Client: The target is the anti-sigma B factor antagonist from Butyrivibrio fibrisolvens, possibly one domain of it.
Target sequence: MLTIDKTIDNKNGLFKLEGRLDTNTSRDLSAAFEETLPQLDTLTLDFEKLDYISSAGLRVILFAINTMEDKSQKVKVLHANDSIVEVLELTGFADDLDLE
Starting antibody, heavy then light, each chain numbered sequentially from 1: VH: EVKLVESGGGLVKPGGSLKLSCAASGFEIRKYSMSWIRQTPEKRLEWVATILGYLGSTYYPDSVKGRFTISKDNARNTLYLQMSSLRSGDTALYYCTRRLSITSGEIVWGQGTTVTVSS VL: DVLMTQTPLSLPVSLGDQASISCRSSQSLLDVLGDNTLEWYLQKPGQSPKLLIYKASKRDSGVPDRFSGSGSGTDFTLKISRVEAEDLGVYYCFQKNQATQTFGSGTKLEIK

Co-folded model of the target and the binder:
Amino acid sequence: MLTIDKTIDNKNGLFKLEGRLDTNTSRDLSAAFEETLPQLDTLTLDFEKLDYISSAGLRVILFAINTMEDKSQKVKVLHANDSIVEVLELTGFADDLDLE
Amino acid sequence: EVKLVESGGGLVKPGGSLKLSCAASGFEIRKYSMSWIRQTPEKRLEWVATILGYLGSTYYPDSVKGRFTISKDNARNTLYLQMSSLRSGDTALYYCTRRLSITSGEIVWGQGTTVTVSS
Amino acid sequence: DVLMTQTPLSLPVSLGDQASISCRSSQSLLDVLGDNTLEWYLQKPGQSPKLLIYKASKRDSGVPDRFSGSGSGTDFTLKISRVEAEDLGVYYCFQKNQATQTFGSGTKLEIK
């Protein structure tokens, strides 16, 4: 189960994610990114309530990284728990994200 | 511009200790995983330590585990390698390194600092 | 630990020759995204190693197209179609598997 709560304020996007970003739920986030990211100047992901991220989830995050890199912006990630931060650091994704 | 400058190398006797420093600029080391890589006189490249940026967890190959300690001072933006129980096989040019991004895979290298372990 | 076997250790060439260097890993280098995490570096005397190829086959910015990388999983090859003087030095393959990193033993490309 993944709940996506997006807010757009003057081309600044905030996506709050709750639950699990896995093979089944990654499609929902991918669709939301494809619809929304082209119009954004910045992207922030709030992982406070995100419990898990799979390889399929990481591919969706990579799409966001690449999309915002074309605009010379890093994707900001807020409130990731230590388990998620460890995955991001060991896979190297943290190098291209701005984690808080 | 990402820049790494190593220092603290020198001549040391077997069994001795030495602490290397790596001054970083152009980025905050608290946000990036960083590593020490050494090049032996035989031109072999060997990884010796990694510290995660945000979490600070450390990793070592078996050849140096228990003898080397990687650490950092986020406030001074400086990475360290504490080496102890040094052996002749630890003689090398020691590089401080950081990966630039997952999309390119490129590593930034400092200029290196030489450690010589000799009787 | 991942073992990286690189051959040959020395590769004497004449300028204009094709050169080929092999790298074999003890385990698959495919990452969680399905990319081969195999890189090729060139180190010239007095310099730090410089990236040539990443993800097994992608040239880094500014690398001439006479350099090509191929292979997948455990077996990889670097080819130089026409060796120039600036290509001389030591070539390394490299892998990074999460917390570990391994270099091949190096191949010295030198004039006959």
């Amino acid at each position: 189960m993944l709940t996506i709560d997006k807010t757009i304020d003057n081309k600044n996007g905030l996506f709050k994610l709750e639950g699990r970003l896995d093979t089944n739920t990654s499609r929902d986030l991918s669709a939301a990114f494809e619809e929304t990211l082209p119009q954004l100047d910045t992207l922030t992901l709030d992982f406070e309530k995100l419990d898990y991220i799979s390889s399929a989830g990481l591919r969706v995050i990579l799409f966001a990284i690449n999309t915002m890199e074309d605009k010379s912006q890093k994707v900001k990630v807020l409130h990731a728990n230590d388990s998620i931060v460890e995955v991001l650091e060991l896979t190297g994704f943290a190098d291209d994200l701005d984690l808080e | 511009e990402v820049k790494l400058v190593e220092s603290g190398g020198g001549l040391v006797k077997p069994g001795g200790s030495l602490k290397l420093s790596c001054a970083a600029s152009g980025f905050e080391i608290r946000k990036y995983s960083m590593s020490w890589i050494r090049q032996t006189p035989e031109k072999r490249l060997e990884w010796v330590a990694t510290i995660l940026g945000y979490l600070g967890s450390t990793y070592y190959p078996d050849s140096v585990k228990g003898r080397f300690t990687i650490s950092k001072d986020n406030a001074r933006n400086t990475l360290y390698l504490q080496m102890s129980s040094l052996r002749s096989g630890d003689t090398a040019l020691y590089y401080c390194t950081r990966r630039l991004s997952i999309t390119s895979g490129e590593i930034v290298w400092g200029q290196g600092t030489t450690v010589t372990v000799s009787s | 630990d991942v073992l990286m076997t690189q051959t040959p250790l020395s590769l004497p060439v004449s300028l204009g020759d094709q050169a080929s260097i092999s790298c074999r890993s003890s385990q698959s280098l495919l990452d969680v995204l399905g990319d081969n995490t195999l890189e090729w570096y060139l180190q010239k005397p007095g310099q730090s190693p410089k990236l040539l190829i990443y993800k097994a086959s992608k040239r880094d910015s500014g690398v001439p197209d006479r350099f090509s990388g191929s292979g997948s999983g455990t077996d990889f090859t670097l080819k130089i179609s026409r060796v120039e003087a600036e290509d001389l030095g030591v070539y390394y393959c490299f892998q990074k598997n999460q917390a570990t990193q391994t270099f091949g033993s190096g191949t010295k490309l030198e004039i006959k």
"Better" and "worse" here rest on computed interface scores over modelled structures, not on measured affinities. Would you kindly tell me whether the heavy G53->H + R99->I + L100->Q variant is a gain or a loss for binding, in your view?

Consultant: Seemingly a loss, by prediction. Heavy G53 gives a backbone H-bond to target E89; H53 trades it for an H-bond to D95 and contact with A94 and D95. Heavy R99 and L100 only graze the acidic D95–D96 stretch, and their replacements hold nothing steadily. Nearby, heavy S33 gains H-bonds to D95, but heavy K31 loses its salt bridge with D98 and heavy Y32 its contacts with K74 and D95. Losing that charge pair may be what costs most, though three mutations share the blame. The starting antibody remains the current lead.

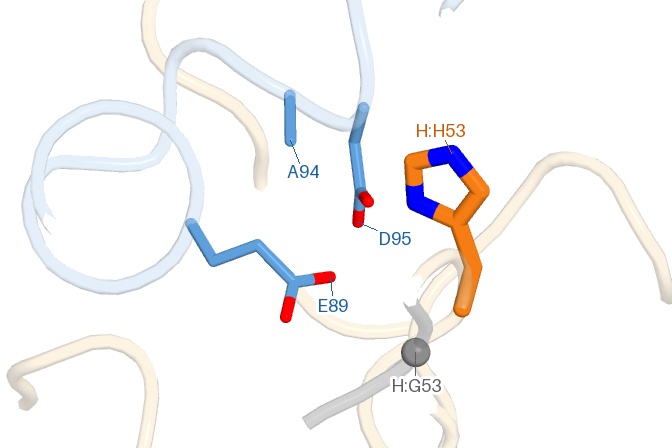
Heavy G53->H, old side chain gray and new one orange, with target residues E89, A94 and D95 in blue. Each close-up shows one of several predicted models, with close polar atoms joined by dashes; the text counts only contacts that most of the models share.

Client: Is heavy Y54->N + light G34->D harmful or helpful?

Consultant: Harmful, apparently, in the predictions. Heavy Y54 rests its ring against E89, A94 and L99, with a backbone H-bond to E89 and a side-chain H-bond to the backbone of L99. N54 keeps to E89, adding a side-chain H-bond there, but loses A94 and L99. Light D34 gains a salt bridge with R59, where G34 has no steady contact, and heavy S101 picks up an H-bond to D96. The likely reason for the loss is that a small polar side chain can't cover what the tyrosine ring covers. The lead doesn't change.

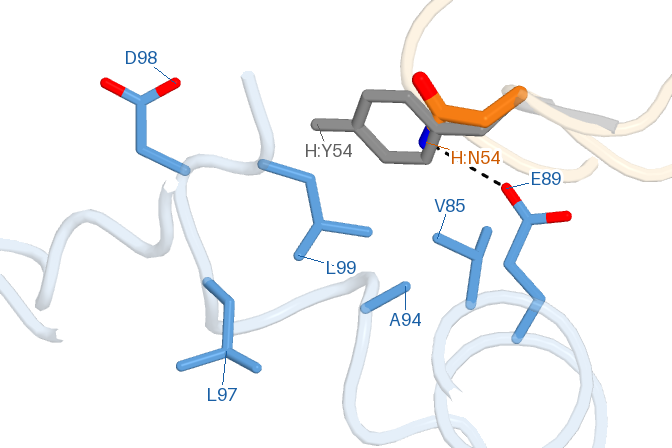
Heavy Y54->N, with target residues V85, E89, A94, L97, D98 and L99.

Client: Would the binder bind better or worse after heavy K31->N + Y59->N + L100->F + light A99->S?

Consultant: Much worse, the model predicts. Heavy K31 makes a salt bridge with D98; N31 has no charge and merely brushes A94, D95 and L99. Heavy Y59 lies against L90, and N59 reaches nothing steadily. Heavy F100 does no more than L100 did, a light touch on D95, while light S99 loses a faint touch on L90. Heavy L52 also comes away from L90, and heavy L55 from D82. The missing positive charge is a plausible cause, but the four mutations can't be separated. The starting antibody still leads.

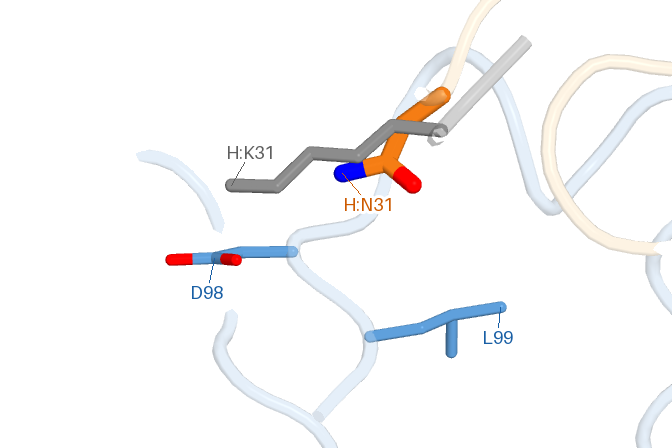
Heavy K31->N, with target residues D98 and L99.

Client: Is the heavy Y54->S + S101->N + light V32->Q + L33->Q variant predicted to bind the target more strongly?

Consultant: No, it appears to bind far more weakly. The model finds no placement it trusts, so there are no new contacts to compare. At stake are heavy Y54's hold on E89, A94 and L99, light V32's backbone H-bond to R59, and light L33's contact with L58, R59 and F93. Heavy S101 only skims D95 and D96. Polar glutamine probably suits the greasy neighborhood of L58 and F93 poorly, though any of the four could be responsible. The lead stays put.

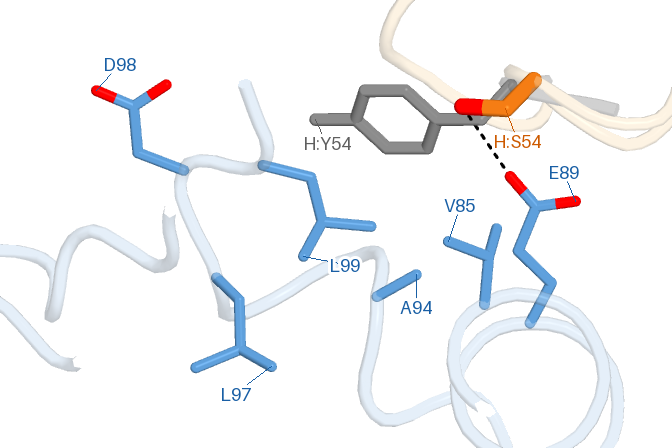
Heavy Y54->S, with target residues V85, E89, A94, L97, D98 and L99.

Client: Would you call the heavy Y32->L + S33->D variant a gain or a loss for binding?

Consultant: A loss, and a large one, as predicted. Again the modelled complex can't be relied on. In the lead, heavy Y32 has an H-bond to K74 and lies against D95, while heavy S33 sits lightly beside E89 and D95. A plausible inference is that D33 brings a negative charge up to two acidic target residues, though Y32->L may contribute too. Neither mutation is kept.

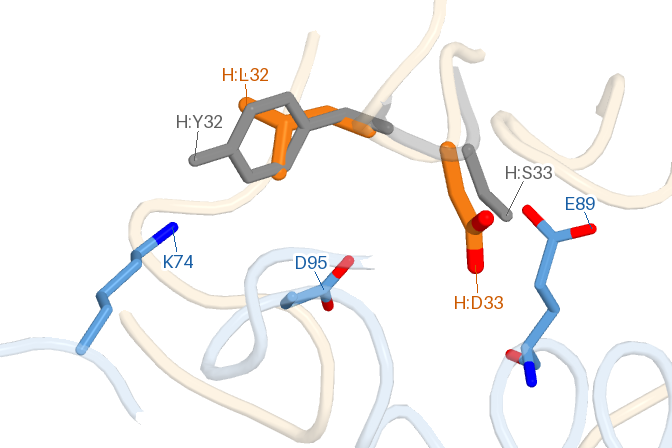
Heavy Y32->L and S33->D, the variant laid onto the earlier design's pose, with target residues K74, E89 and D95.

Client: Is heavy Y32->H + L52->F + light V32->I harmful or helpful?

Consultant: Helpful, apparently, in the predictions. Heavy H32 still lies against D95 but gives up the H-bond to K74. Heavy F52 covers E89 and L90 just as L52 did. Light I32 swaps a backbone H-bond to R59 for contact with S55. Around them, heavy S33 gains backbone and side-chain H-bonds to D95, and heavy L55 adds contact with E89. Those gains may explain the result, but nothing shows which mutation brings them. All three carry forward into the new current lead.

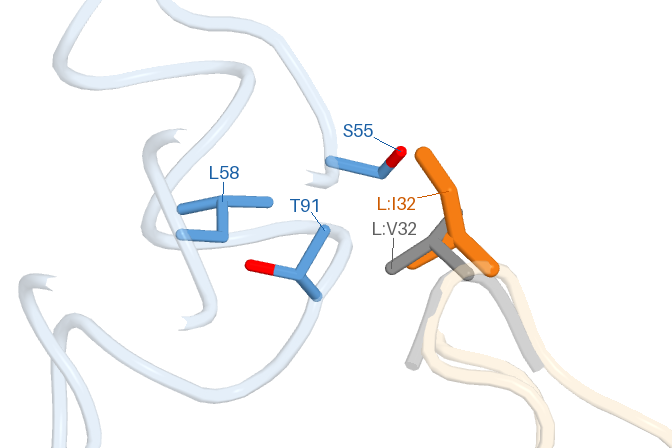
Light V32->I, with target residues S55, L58 and T91.

Client: On that lead, would the binder bind better or worse after heavy G53->S + L55->V + Y59->T?

Consultant: Worse by a wide margin, according to the prediction, with no dependable pose to read. Heavy L55 spreads over D82, V85, E86 and E89 and adds a backbone H-bond to E89; heavy G53 makes another backbone H-bond to E89; heavy Y59 just meets L90. Valine is shorter than leucine and may cover less of that surface, but the serine and threonine changes can't be cleared. The current lead is unchanged.

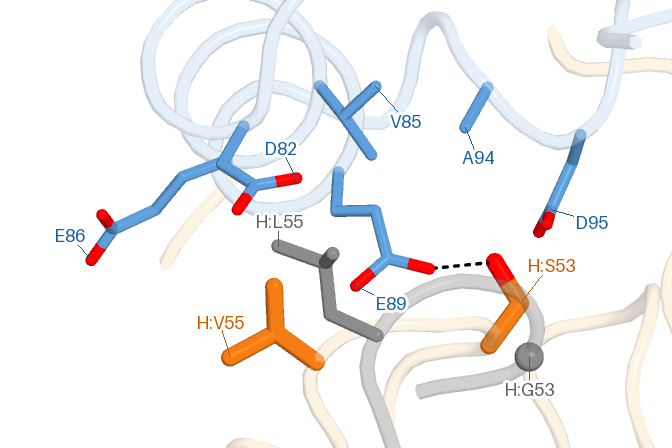
Heavy L55->V and G53->S, with target residues D82, V85, E86, E89, A94 and D95.

Client: Is the heavy K31->R + light G34->S variant predicted to bind the target more strongly?

Consultant: No, it appears comparable. Heavy R31 keeps the salt bridge with D98 and adds an H-bond to the backbone of L99. Light S34, like G34, makes only marginal contact with R59. Arginine and lysine carry the same positive charge, which probably explains why so little changes. With no predicted advantage, neither mutation is adopted.

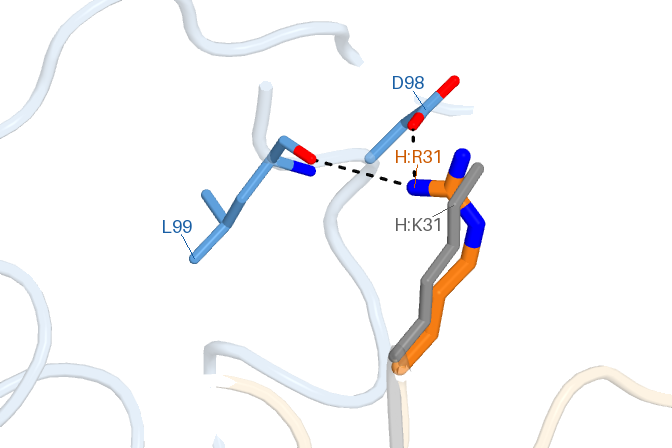
Heavy K31->R, with target residues D98 and L99.

Client: And heavy H32->N + G53->H + I102->H + light Q98->L: a gain or a loss for binding, in your view?

Consultant: Seemingly a heavy loss, and the model can't place the variant with confidence. In the lead, heavy I102 nestles against G92, F93 and D96 with a backbone H-bond to D96. Heavy H32 lies against D95, heavy G53 makes its backbone H-bond to E89, and light Q98 has a slight contact with L90. Putting polar histidine where isoleucine meets F93 is one likely problem, but four changes arrive together. The lead holds.

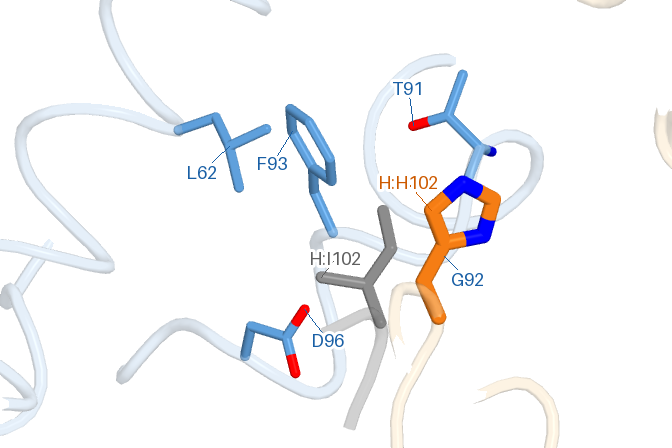
Heavy I102->H, with target residues L62, T91, G92, F93 and D96.

Client: Is heavy Y54->I + L55->A + light I32->A + L33->M harmful or helpful?

Consultant: Harmful, apparently, and strongly so in the predictions. Heavy I54 keeps the backbone H-bond to E89 and touches V85 and L99, but loses A94 and the side-chain H-bond to L99. Heavy A55 keeps only its backbone H-bond to E89, losing all its side-chain contact. Light A32 regains a backbone H-bond to R59 but leaves S55; light M33 holds its contacts and adds R59 and L62. Heavy S33 also loses its side-chain H-bond to D95. The shrunken side chains in the heavy chain are the likelier culprits, without proof. None is kept.

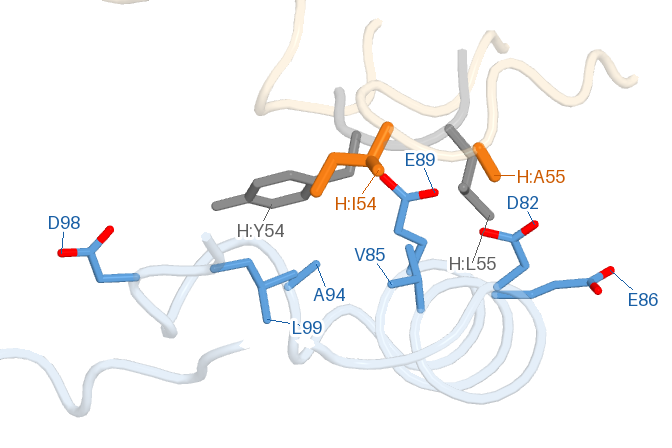
Heavy Y54->I and L55->A, with target residues D82, V85, E86, E89, A94, D98 and L99.

Client: Would the binder bind better or worse after heavy S101->G + T103->V?

Consultant: Better, the model predicts. The contacts don't really say why. Heavy G101 touches D96 as faintly as S101 did, and heavy V103 stays just within reach of N66, E69 and D96 while losing a faint touch on L62. The one clear addition is elsewhere: light L33 now rests against R59. Both mutations join the current lead, with the credit undivided.

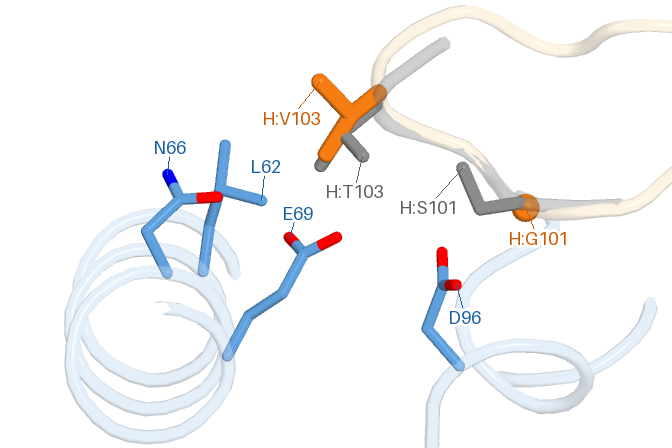
Heavy T103->V and S101->G, with target residues L62, N66, E69 and D96.

Client: Is the heavy L100->P + I102->V + light I32->V + Q101->M variant predicted to bind the target more strongly?

Consultant: Yes, it appears to bind more strongly. Heavy V102 keeps its contact with F93 and its backbone H-bond to D96, and adds contact with G92 plus a backbone-to-backbone H-bond there. Heavy P100 still grazes D95 but not D96. Light V32, a return to the starting residue, touches its surroundings only lightly, and light position 101 meets no target residue before or after. The firmer hold on G92 may help, though no single mutation is isolated. All four enter the new lead.

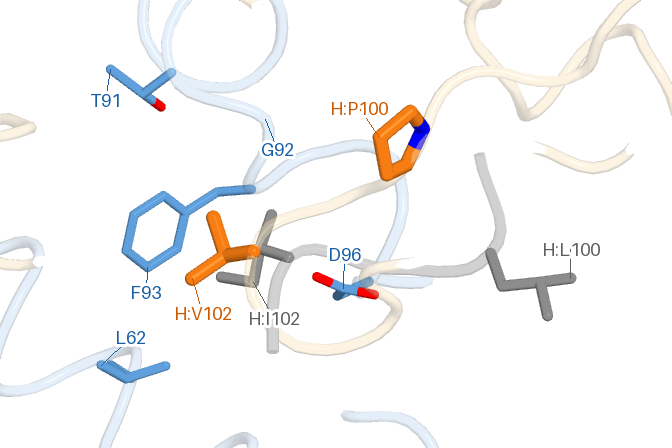
Heavy I102->V and L100->P, with target residues L62, T91, G92, F93 and D96.

Client: Is heavy L55->I + V102->L + V103->D + S104->R a gain or a loss from there?

Consultant: Seemingly a severe loss, by prediction. In this lead heavy V103 lies against I65 and D96, with a backbone H-bond to D96; D103 keeps only a glancing touch on N66 and D96. Heavy R104 gains a salt bridge with E69 but gives up S104's two H-bonds to D96. Heavy I55 loses D82 and E89 from its packing, heavy L102 loses the backbone pairing with G92, and heavy S33 loses its side-chain H-bond to D95. An added negative charge beside D96 is a probable factor among several. The lead stands.

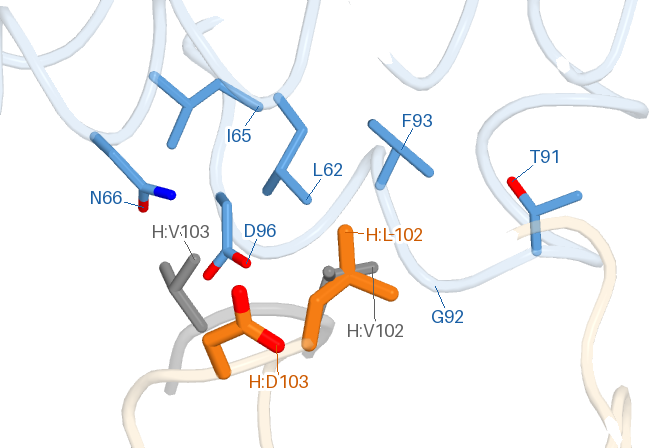
Heavy V102->L and V103->D, with target residues L62, I65, N66, T91, G92, F93 and D96.

Client: Is heavy F52->Y + G101->L + light K96->G harmful or helpful?

Consultant: Harmful, apparently, and badly so in the model. The whole antibody shifts on the target. Heavy Y52 loses F52's contact with E89 and L90, and neither heavy L101 nor light G96 keeps the light touches of the residues they replace. Heavy L55 leaves D82 and light Q98 leaves L90. Leucine's bulk in place of glycine could be what disturbs the fit, but the contacts don't single it out. The lead is kept.

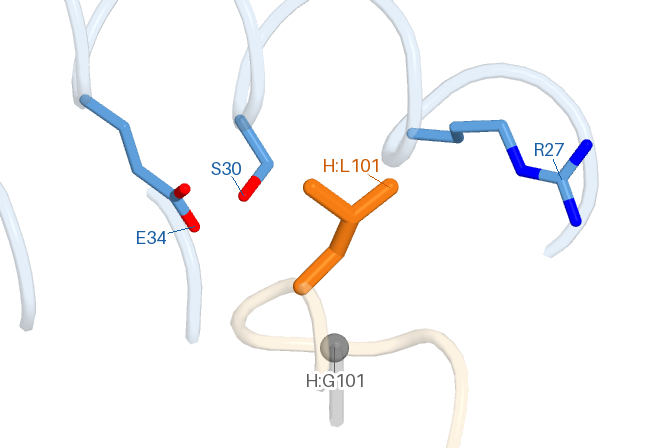
Heavy G101->L, the old binder laid onto the new pose, with target residues R27, S30 and E34.

Client: Would the binder bind better or worse after heavy L55->H + Y59->K + G101->Y?

Consultant: Far worse, as predicted, although the contacts don't fully explain it. Heavy H55 reaches the same four residues as L55, and heavy Y101 newly covers K74, D95 and D96. Heavy R99 gains a salt bridge with D95, heavy V103 meets N66, and heavy S104 bonds to E69. Against that, heavy G53 loses its backbone H-bond to E89, light L33 leaves R59 and F93, and heavy K59 barely meets L90. The new contacts perhaps come at the expense of the old fit. Nothing carries over.

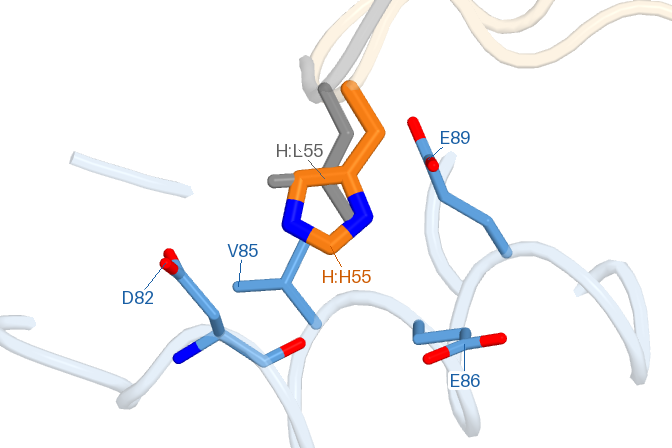
Heavy L55->H, with target residues D82, V85, E86 and E89.

Client: Is the heavy S33->Y + Y54->D variant predicted to bind the target more strongly?

Consultant: No, it appears to bind much more weakly, and its pose is too uncertain to interpret. Heavy S33 gives two H-bonds to D95 in the lead, and heavy Y54 holds E89, A94 and L99. An aspartate at 54 probably sits badly next to E89, like charge against like, but tyrosine at 33 may matter as much. The lead is unaltered.

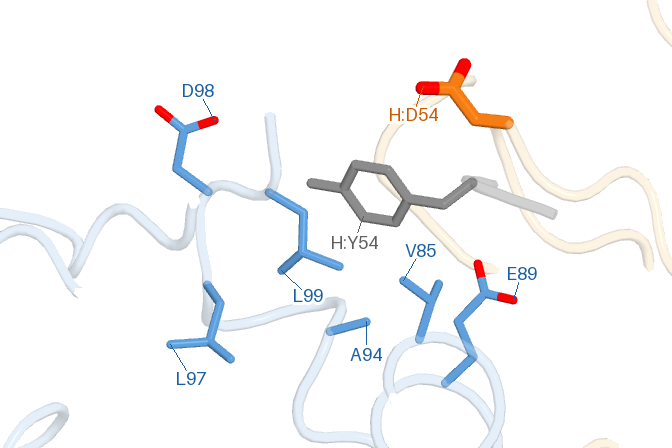
Heavy Y54->D, the variant laid onto the earlier design's pose, with target residues V85, E89, A94, L97, D98 and L99.

Client: Which design stands as the overall best?

Consultant: The lead set by heavy L100->P + I102->V + light I32->V + Q101->M. Relative to the start it carries heavy H32, F52, P100, G101, V102 and V103 and light M101, and it is predicted to bind far better.
Final antibody, heavy then light: VH: EVKLVESGGGLVKPGGSLKLSCAASGFEIRKHSMSWIRQTPEKRLEWVATIFGYLGSTYYPDSVKGRFTISKDNARNTLYLQMSSLRSGDTALYYCTRRPGVVSGEIVWGQGTTVTVSS VL: DVLMTQTPLSLPVSLGDQASISCRSSQSLLDVLGDNTLEWYLQKPGQSPKLLIYKASKRDSGVPDRFSGSGSGTDFTLKISRVEAEDLGVYYCFQKNQATMTFGSGTKLEIK

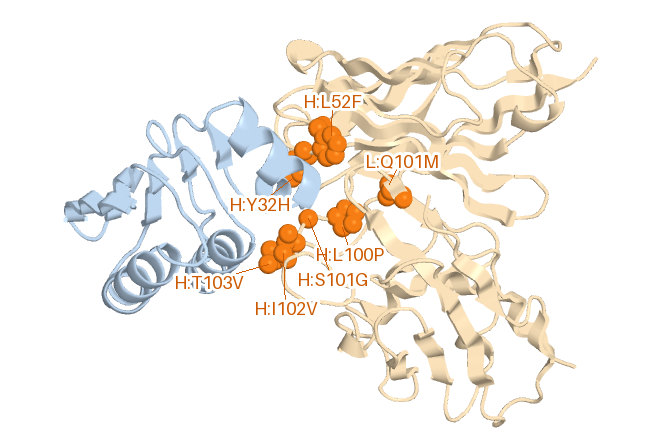
The whole final complex, target pale blue and binder pale orange, with side chains that differ from the start as orange spheres.

Client: What does this target want from a binder?

Consultant: The predictions favor an antibody that answers an acidic surface with greasy patches in it. Heavy 31 wants a positive charge for D98: lysine and arginine score alike, while asparagine appears only in a poor variant. Heavy 54 wants tyrosine; asparagine, serine, isoleucine and aspartate all come with losses. Heavy 55 favors leucine over D82, V85, E86 and E89, since valine, alanine, isoleucine and histidine each sit in far weaker variants. Heavy 52 does well as phenylalanine against E89 and L90.

Small residues look best at heavy 33, 53 and 101: serine by D95, glycine by E89, and glycine near D96. Heavy 102 favors valine, against G92 and F93, and heavy 103 valine, against I65. Serine at heavy 104 bonds to D96. On the light chain, leucine at 33 suits L58, L62 and F93, and glutamine at 98 rests on L90.

What to avoid, above all, is new negative charge facing D95, D96 or E89, and bulk where glycine sits. Extra contacts alone are no guarantee either: several losing variants gain a salt bridge or H-bond. Most of these mutations are tried in groups, so each preference is a lead to test singly, not a settled rule.